# Reading a nanobody interface with Rof

The target is Rof, a transcriptional antiterminator from Gammaproteobacteria. The site on it spans the end of a helix, parts of several strands and the neighbouring loops, and the binder is a nanobody (VHH).

Target sequence: MNDDSYTPIDCGVHDQLELACMRGLAMRLTTESECLTGVPLTTRTSPERAEWLVFQLASGKREIRLDHIRKLEPLDGRQTSEPIVFAPQR

Starting nanobody: QVQLQESGGGLVQAGGSLRLSCAASGSVSGVLIEGWYRQAPGKEREFVAAIYRDGYPEYADSVKGRFTISRDNAKNTVYLQMNSLKPEDTAVYYCAVIKRFNPDIRYWGQGTQVTVSS

Co-folded model of the target and the binder:
Amino acid sequence: MNDDSYTPIDCGVHDQLELACMRGLAMRLTTESECLTGVPLTTRTSPERAEWLVFQLASGKREIRLDHIRKLEPLDGRQTSEPIVFAPQR
Amino acid sequence: QVQLQESGGGLVQAGGSLRLSCAASGSVSGVLIEGWYRQAPGKEREFVAAIYRDGYPEYADSVKGRFTISRDNAKNTVYLQMNSLKPEDTAVYYCAVIKRFNPDIRYWGQGTQVTVSS
């Protein structure tokens, strides 16, 4: 029936996330409930077609569903980059 | 691969200070995170402090304000300055690195004992 579990994110945001994973720099991840420091490594898709960010913290590895992420922003401003603001597709 | 050698551990009275060093040699390219972890007898290894490739430091809540991590890139050495030491800080301290392309593999040093007497 209707899925209320996962809302896909915008394709442009997904592209920005892929680039961030390739760069491998420390970033601040803001979700609905927490703020984490770590490195985006890759994404994966669960069997129900939800996408998850694999986020490497120094303390451990986390997987965060993309539609729970509000923002991913760099901590080191050496390269020109803007925060990635997540907006689920309708 | 990468080899890590810790030094600087020892016995110190509560309130004292120690500085740990972690010298890296071998294949040091691709290091993403360099960190310190500790394990007390009968407990699981826990995170203490880390420094990311771009120099950003992160600390466990239990050591914030007392411990400082730093890196000397010319020497491939990471330091942990430990001030205001408490008996609860007693543990074997391990240096570790995480590499970008092998993130499931943590490369560990041999460990150095820190003992804080009351």

The structures and binding effects described here all come from computation, and none has been measured. Residues are numbered sequentially along each chain, without an antibody numbering scheme. Every substitution is in the binder. Each candidate is made from, and compared with, the current lead, which at first is the starting nanobody.

## CDR1 and CDR2 against the target's strands and loops

Candidate 1. Is predicted binding stronger or weaker with p.Ile33Val?

Prediction: Weaker. Ile33, in CDR1, rests against target Gln56 and Ala58, whereas valine reaches only Ala58. Valine keeps the branched shape but is one carbon smaller, so it probably fills this space less well.

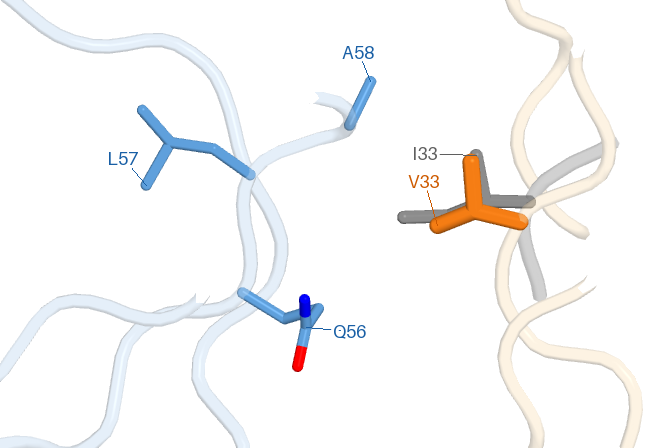
The p.Ile33Val substitution beside target Gln56, Leu57 and Ala58, with the old side chain gray, the new one orange and target residues blue. In every panel, a dashed line is a polar contact in that particular model; the description keeps to bonds found in a majority of the models.

Candidate 2. Do p.Tyr52His and p.Arg53Ser together improve the modelled fit to the target?

Prediction: No, binding worsens. In CDR2, Tyr52 lies across target Ala26, Thr37, Gly38 and Val39 and hydrogen-bonds to the Thr37 backbone. The smaller histidine retains only Ala26. Serine gives up Arg53's hydrogen bond to the target Arg23 backbone and merely grazes Gly24, while binder Arg100 loses its bond to the target Met22 backbone. Reduced ring contact is a plausible cause, though the substitutions are not separated here.

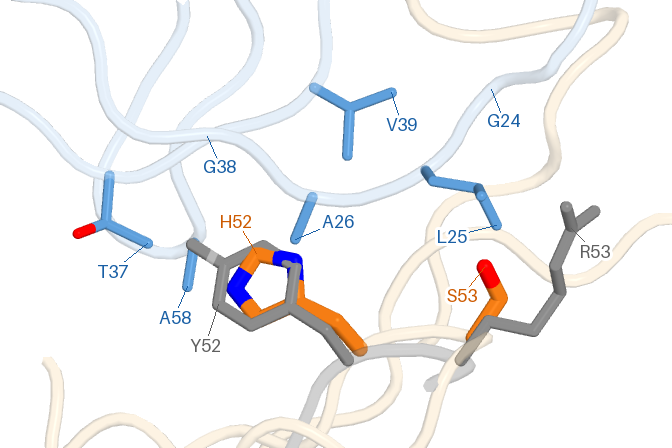
The p.Tyr52His and p.Arg53Ser substitutions near target Gly24 to Ala26 and Thr37 to Val39.

Candidate 3. Would the nanobody be expected to bind better or worse after p.Leu32Ile and p.Tyr52Lys?

Prediction: Far worse. In the current lead, CDR1's Leu32 touches target Val39, at the edge of the patch covered by binder Tyr52. The variant cannot be placed reliably on Rof, so its contacts are unknown. Lysine puts a flexible, charged chain where a flat ring was, and isoleucine branches closer to the backbone than leucine; either could spoil the fit.

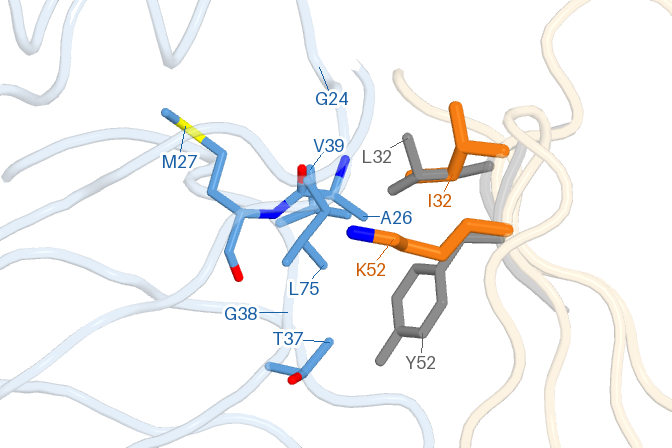
The p.Leu32Ile and p.Tyr52Lys variant laid onto the earlier design's pose, near target Gly24, Ala26 and Thr37 to Val39.

Candidate 4. Do p.Leu32Phe and p.Tyr56Arg hurt or help predicted binding?

Prediction: They hurt greatly. Before the change, binder Leu32 meets target Val39, and Tyr56 of CDR2 leans on target Thr37 and Leu75. Afterwards, no dependable arrangement emerges. Phenylalanine may be too bulky, and arginine may be a poor partner for the nonpolar Leu75.

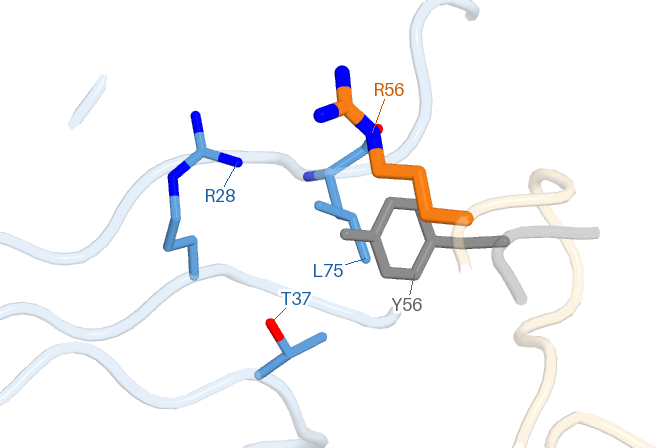
The p.Tyr56Arg substitution with target Arg28, Thr37 and Leu75.

Candidate 5. Which word suits the expected binding of p.Tyr52Trp alone: stronger or weaker?

Prediction: Weaker. Tyrosine combines a ring lying over target Gly38 and its neighbours with a hydrogen bond to the backbone. With tryptophan, the binder's position becomes uncertain. Being aromatic is apparently not enough here, and tyrosine's dimensions or hydroxyl group probably matter too.

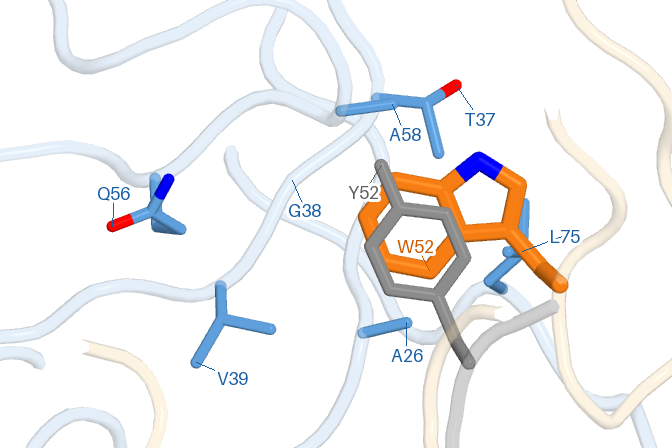
The p.Tyr52Trp substitution near target Ala26, Thr37, Gly38 and Val39.

Candidate 6. Does pairing p.Leu32Phe with p.Ala50Val improve modelled complementarity?

Prediction: No, binding worsens sharply. Ala50, in CDR2, only brushes target Ala58, and binder Leu32 sits against target Val39. Both replacements add bulk, and the resulting complex is too uncertain to describe. Crowding is a reasonable guess, since a light contact need not mean there is room to spare.

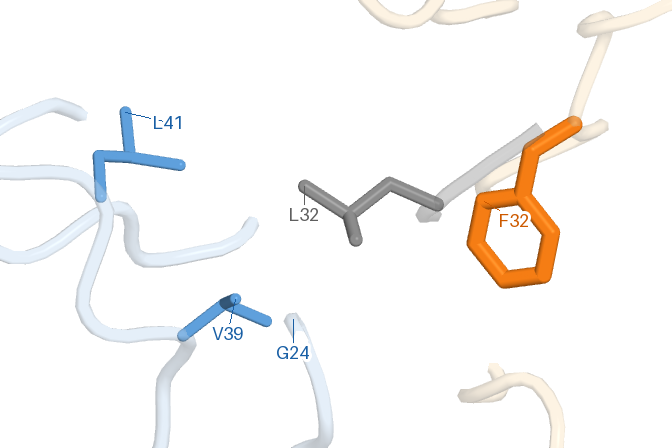
The p.Leu32Phe substitution, with the variant laid onto the earlier design's pose, beside target Gly24, Val39 and Leu41.

Candidate 7. Should the nanobody bind better or worse after p.Ile33Leu?

Prediction: Neither; it should be similar. Leucine keeps target Ala58 but lets go of Gln56, and binder Leu32 loses target Val39. Valine at position 33 also loses Gln56 yet fares worse, which suggests that nonpolar volume matters more than that particular contact. The current lead keeps isoleucine.

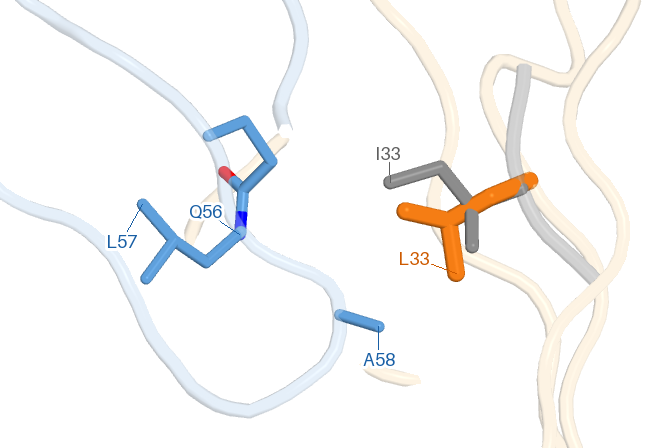
The p.Ile33Leu substitution beside target Gln56, Leu57 and Ala58.

Candidate 8. Does p.Arg53Leu hurt or help computed binding?

Prediction: Neither. Arginine's hydrogen bond to the target Arg23 backbone disappears, and leucine only skims Gly24. That bond therefore seems dispensable, which points toward histidine as the problem in candidate 2, although serine need not behave like leucine. Arg53 stays.

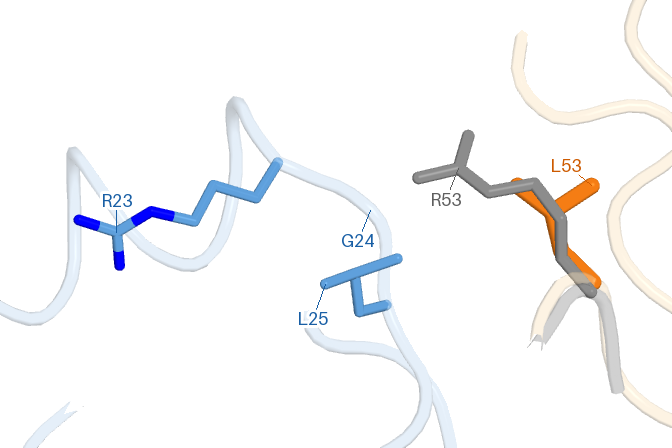
The p.Arg53Leu substitution next to target Arg23, Gly24 and Leu25.

Candidate 9. Is modelled binding stronger or weaker with both p.Tyr52Trp and p.Glu58Met?

Prediction: Much weaker. Binder Tyr52 and Glu58, both in CDR2, share target Thr37 as a partner, and replacing them leaves no trustworthy placement. Tryptophan is already unfavourable alone. The larger setback here hints that exchanging the charged glutamate for methionine adds to the harm.

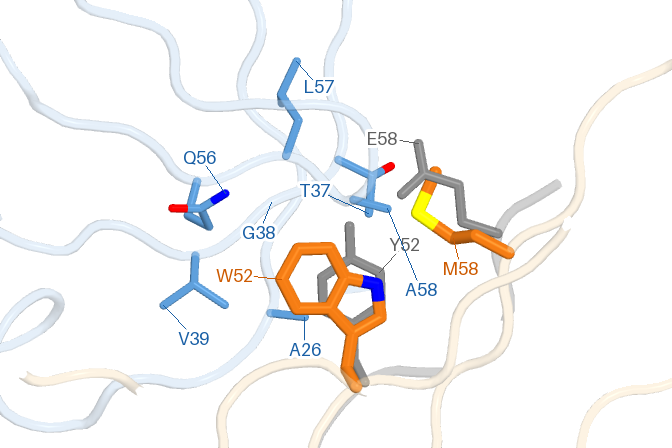
The p.Tyr52Trp and p.Glu58Met substitutions with target Ala26, Thr37 to Val39 and Gln56 to Ala58.

## CDR2 and CDR3 across the site

Candidate 10. Do p.Ala50Leu and p.Pro103Ala improve the predicted fit?

Prediction: No, binding becomes far worse. In the current lead, Ala50 lightly touches target Ala58, and Pro103 of CDR3 rests on target Leu41. The variant's contacts cannot be assigned with confidence. Leucine may crowd the interface, while removing proline's ring may cost nonpolar contact and loosen the loop.

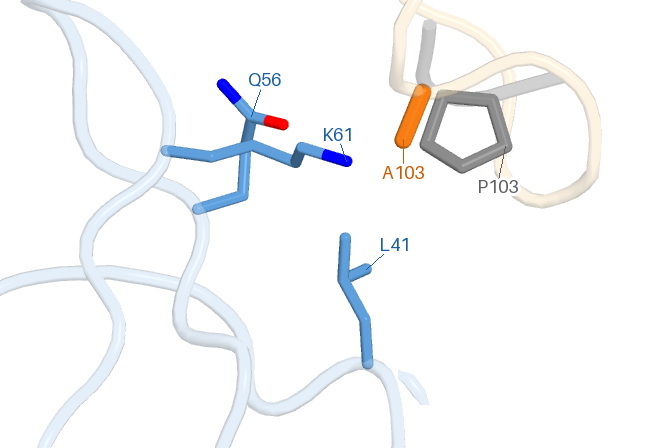
The p.Pro103Ala substitution near target Leu41, Gln56 and Lys61.

Candidate 11. Would you expect better or worse binding after p.Asp54Asn and p.Ile98Phe?

Prediction: Better. Asp54 of CDR2 holds a negative charge close to target Asp76. Neutral asparagine removes that pairing, touches target Leu25 and hydrogen-bonds to the Ala26 backbone. In CDR3, Ile98 meets only target Gln56, whereas phenylalanine also reaches Leu41. Elsewhere, binder Arg100 gains contact with target Met22, and binder Leu32 loses target Val39.

Relief of repulsion and broader nonpolar contact are both plausible causes, but neither substitution is tested alone on the starting design. Both are carried forward in what is now the current lead.

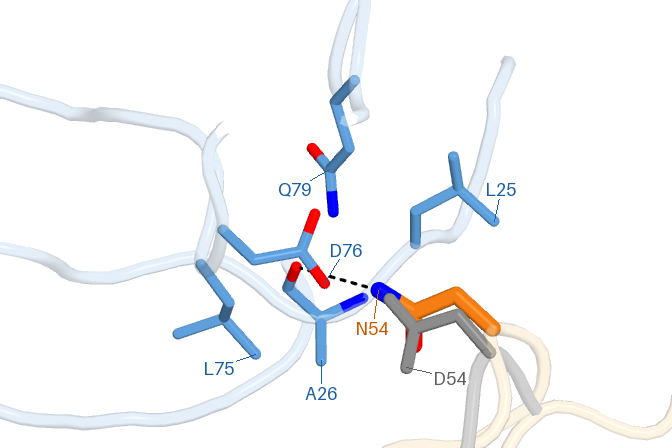
The p.Asp54Asn substitution among target Leu25, Ala26, Leu75 and Asp76.

Candidate 12. Do p.Asn54Ile and p.Glu58Trp hurt or help modelled binding?

Prediction: They hurt badly. Asn54 contacts target Leu25 and the Ala26 backbone, while binder Glu58 now just grazes target Ala58. The variant has no well-defined position on Rof. Isoleucine lacks asparagine's polar amide and tryptophan needs much more room than glutamate, so either may be responsible.

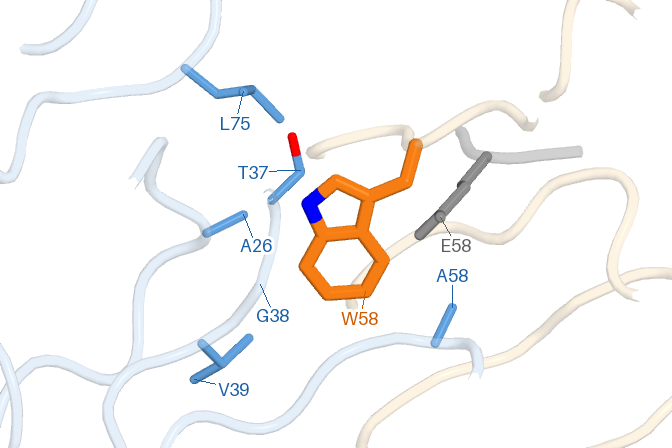
The p.Glu58Trp substitution near target Thr37 to Val39 and Ala58.

Candidate 13. Made in the current lead, does p.Tyr52Trp give stronger or weaker predicted binding?

Prediction: Much weaker. Here Tyr52 covers target Ala26, Gly38 and Val39 and hydrogen-bonds to the Ala58 backbone. Tryptophan covers the same patch plus Thr37, but makes no such bond. Around it, binder Leu32 shifts from target Gly24 to Val39, binder Arg53 loses its bond to target Arg23, and binder Asn54 leaves target Leu25. The larger ring seems to fit only by unsettling its neighbours.

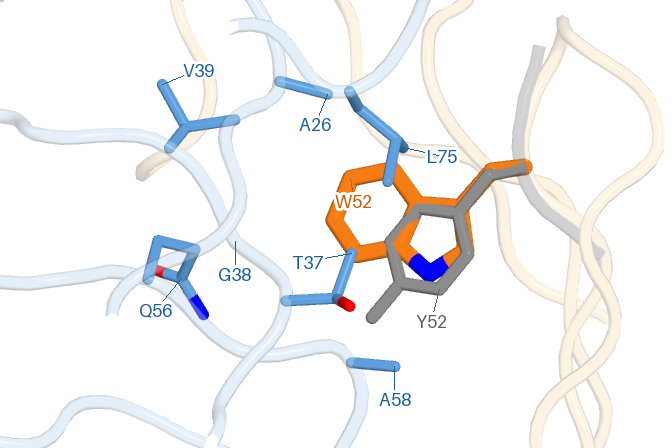
The p.Tyr52Trp substitution, with the old binder laid onto the new pose, near target Ala26, Thr37 to Val39 and Ala58.

Candidate 14. Does p.Ala50Ile improve computed complementarity?

Prediction: No, binding worsens greatly. Alanine makes only glancing contact with target Ala58, yet isoleucine in its place leaves no reliable complex. This isolates position 50, where valine and leucine appear earlier only in pairs. All three results fit the inference that there is room for just a small side chain.

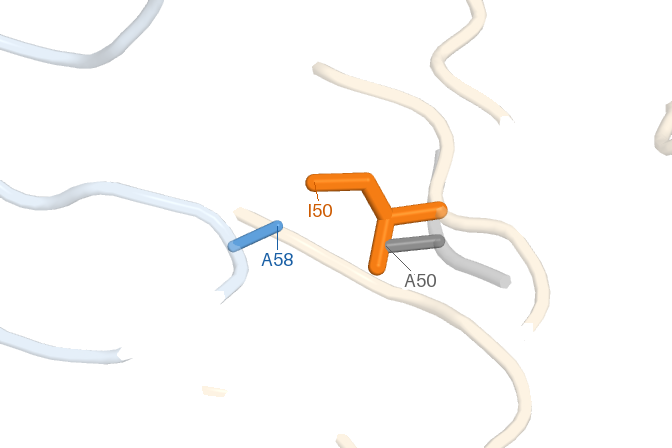
The p.Ala50Ile substitution opposite target Ala58.

Candidate 15. Is the nanobody expected to bind better or worse after p.Tyr52Asp and p.Glu58Leu?

Prediction: Far worse. Tyr52 spans target Ala26, Gly38 and Val39 and bonds to the backbone of Ala58, a residue that binder Glu58 scarcely reaches. Where the variant sits is unclear. A short, charged aspartate probably suits this largely nonpolar patch poorly, though leucine's share of the effect is unknown.

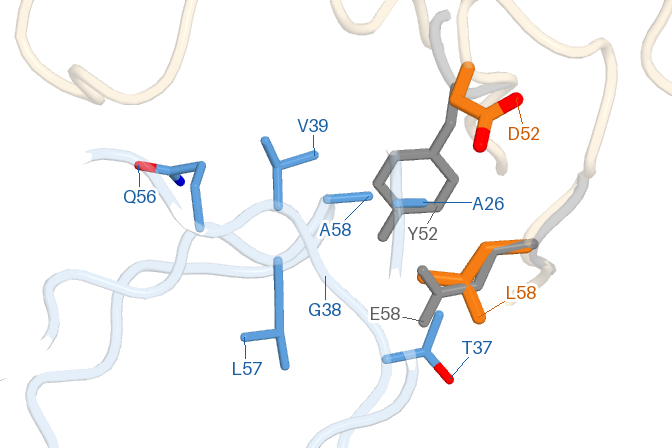
The p.Tyr52Asp and p.Glu58Leu variant laid onto the earlier design's pose, near target Ala26, Thr37 to Val39 and Ala58.

## Around target Leu41 and Gln56 to Ala58

Candidate 16. Does p.Arg106Trp hurt or help predicted binding?

Prediction: It helps. Arg106, in CDR3, hydrogen-bonds to the backbone of target Leu57 and Ala58, whereas tryptophan lies against Ala58. The binder's framework Tyr37 also closes onto that alanine, and binder Glu58 regains target Thr37. In exchange, binder Tyr52 and Asn54 lose their bonds to the target backbone, and binder Arg100 no longer rests on target Met22.

Enclosing Ala58 with aromatic rings may outweigh these losses, since polar groups can hydrogen-bond to water instead. Trp106 joins Asn54 and Phe98 in the current lead.

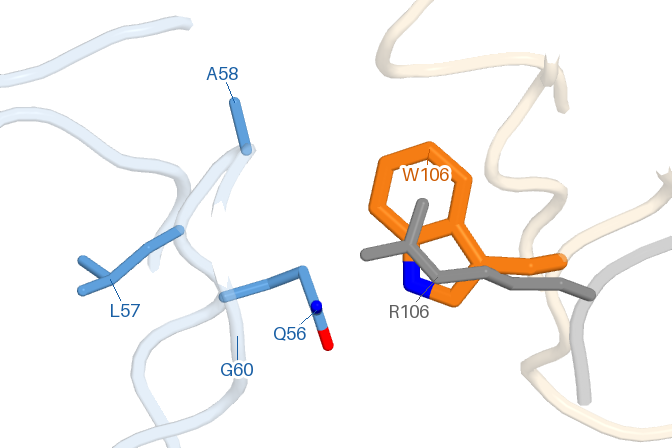
The p.Arg106Trp substitution beside target Gln56, Leu57, Ala58 and Gly60.

Candidate 17. Is expected binding stronger or weaker with p.Tyr52Trp and p.Phe98His?

Prediction: Much weaker. Tryptophan keeps tyrosine's partners and adds target Leu57 and Ala58, but histidine loses phenylalanine's hold on target Leu41 and Gln56. Binder Tyr56 gains target Thr37 as binder Glu58 loses it, and binder Leu32 and Ile33 part from target Gly24 and Val39, respectively. The larger ring at 52 may again disturb its neighbours, and the smaller, more polar ring at 98 may suit Leu41 poorly.

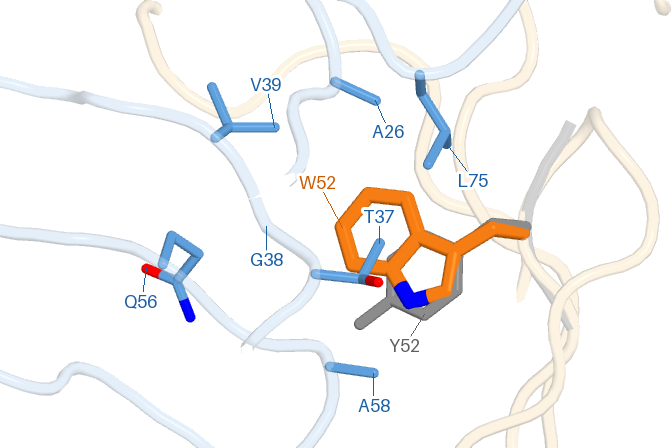
The p.Tyr52Trp substitution, with the old binder laid onto the new pose, beside target Ala26, Thr37 to Val39, Gln56 and Ala58.

Candidate 18. Does p.Phe98Gly improve the modelled fit at the interface?

Prediction: No, binding is far worse. With no side chain, glycine keeps neither target Leu41 nor Gln56. Binder Pro103 and Ile33 pick up those residues, respectively, and binder Asp104 forms a salt bridge with target Lys61. These gains apparently cannot replace the ring, and glycine may also make CDR3 more flexible.

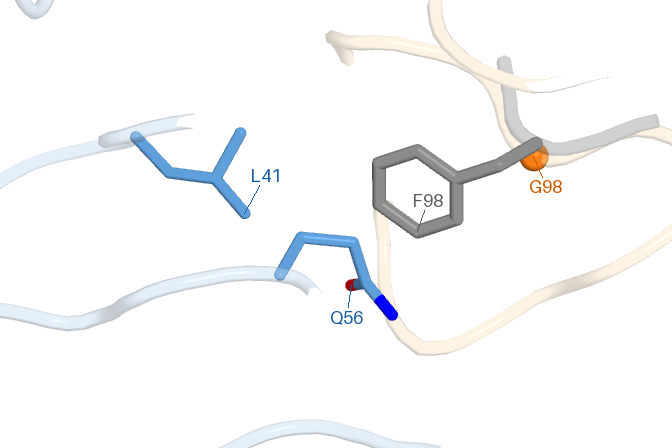
The p.Phe98Gly substitution facing target Leu41 and Gln56.

Candidate 19. Should binding be better or worse after p.Phe98Leu?

Prediction: Worse. Leucine retains target Gln56 but misses Leu41, and binder Trp106 loses target Ala58. Binder Leu32 and Pro103 gain target Val39 and Leu41, respectively, and binder Arg100 bonds to the target Arg23 backbone. The setback is smaller than with glycine, suggesting that a medium-sized nonpolar side chain does part of phenylalanine's job. Phe98 stays.

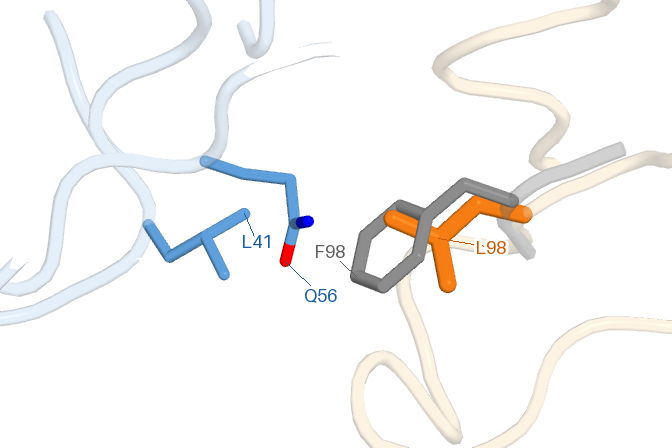
The p.Phe98Leu substitution facing target Leu41 and Gln56.

## The whole interface

The best design overall is candidate 16, carrying p.Asp54Asn, p.Ile98Phe and p.Arg106Trp. It is predicted to bind far better than the starting nanobody, and its interface is modelled with confidence.

Final nanobody: QVQLQESGGGLVQAGGSLRLSCAASGSVSGVLIEGWYRQAPGKEREFVAAIYRNGYPEYADSVKGRFTISRDNAKNTVYLQMNSLKPEDTAVYYCAVFKRFNPDIWYWGQGTQVTVSS

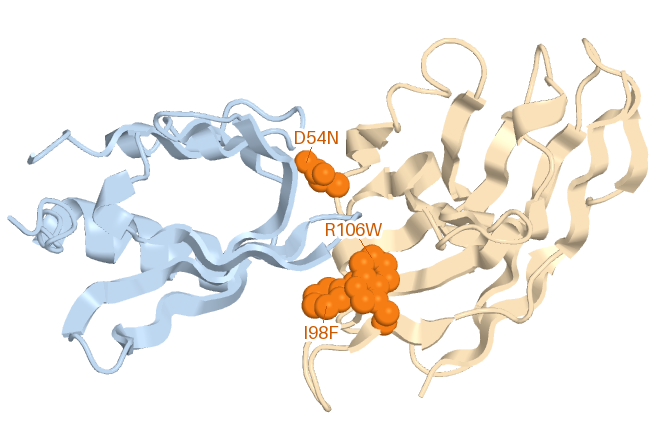
The whole final complex, with the target pale blue, the binder pale orange and the side chains that differ from the start shown as orange spheres.

The predictions favour aromatic side chains matched in size to three patches of Rof. Binder Tyr52 covers target Ala26 and Thr37 to Val39, and every candidate that replaces it fares worse. Binder Phe98 spans target Leu41 and Gln56, outperforming leucine and glycine. Binder Trp106 surrounds target Ala58 together with Ile33 and the framework residues Tyr37 and Phe47.

Around this core, the predictions favour a small residue at binder position 50 and isoleucine or leucine at 33. Neutral asparagine at 54 appears to suit the neighbourhood of target Asp76, although its benefit is not isolated. Binder Tyr37, Arg53 and Arg100 hydrogen-bond to the target backbone at Ala58, Arg23 and Cys21, respectively, but position 53 also tolerates leucine.

The changes to avoid, by these predictions, are added bulk at binder position 50, replacement of Tyr52 even by tryptophan, and smaller side chains at 33 or 98. Substitutions at binder positions 32, 56, 58 and 103 appear only in unfavourable pairs, so their individual preferences remain open.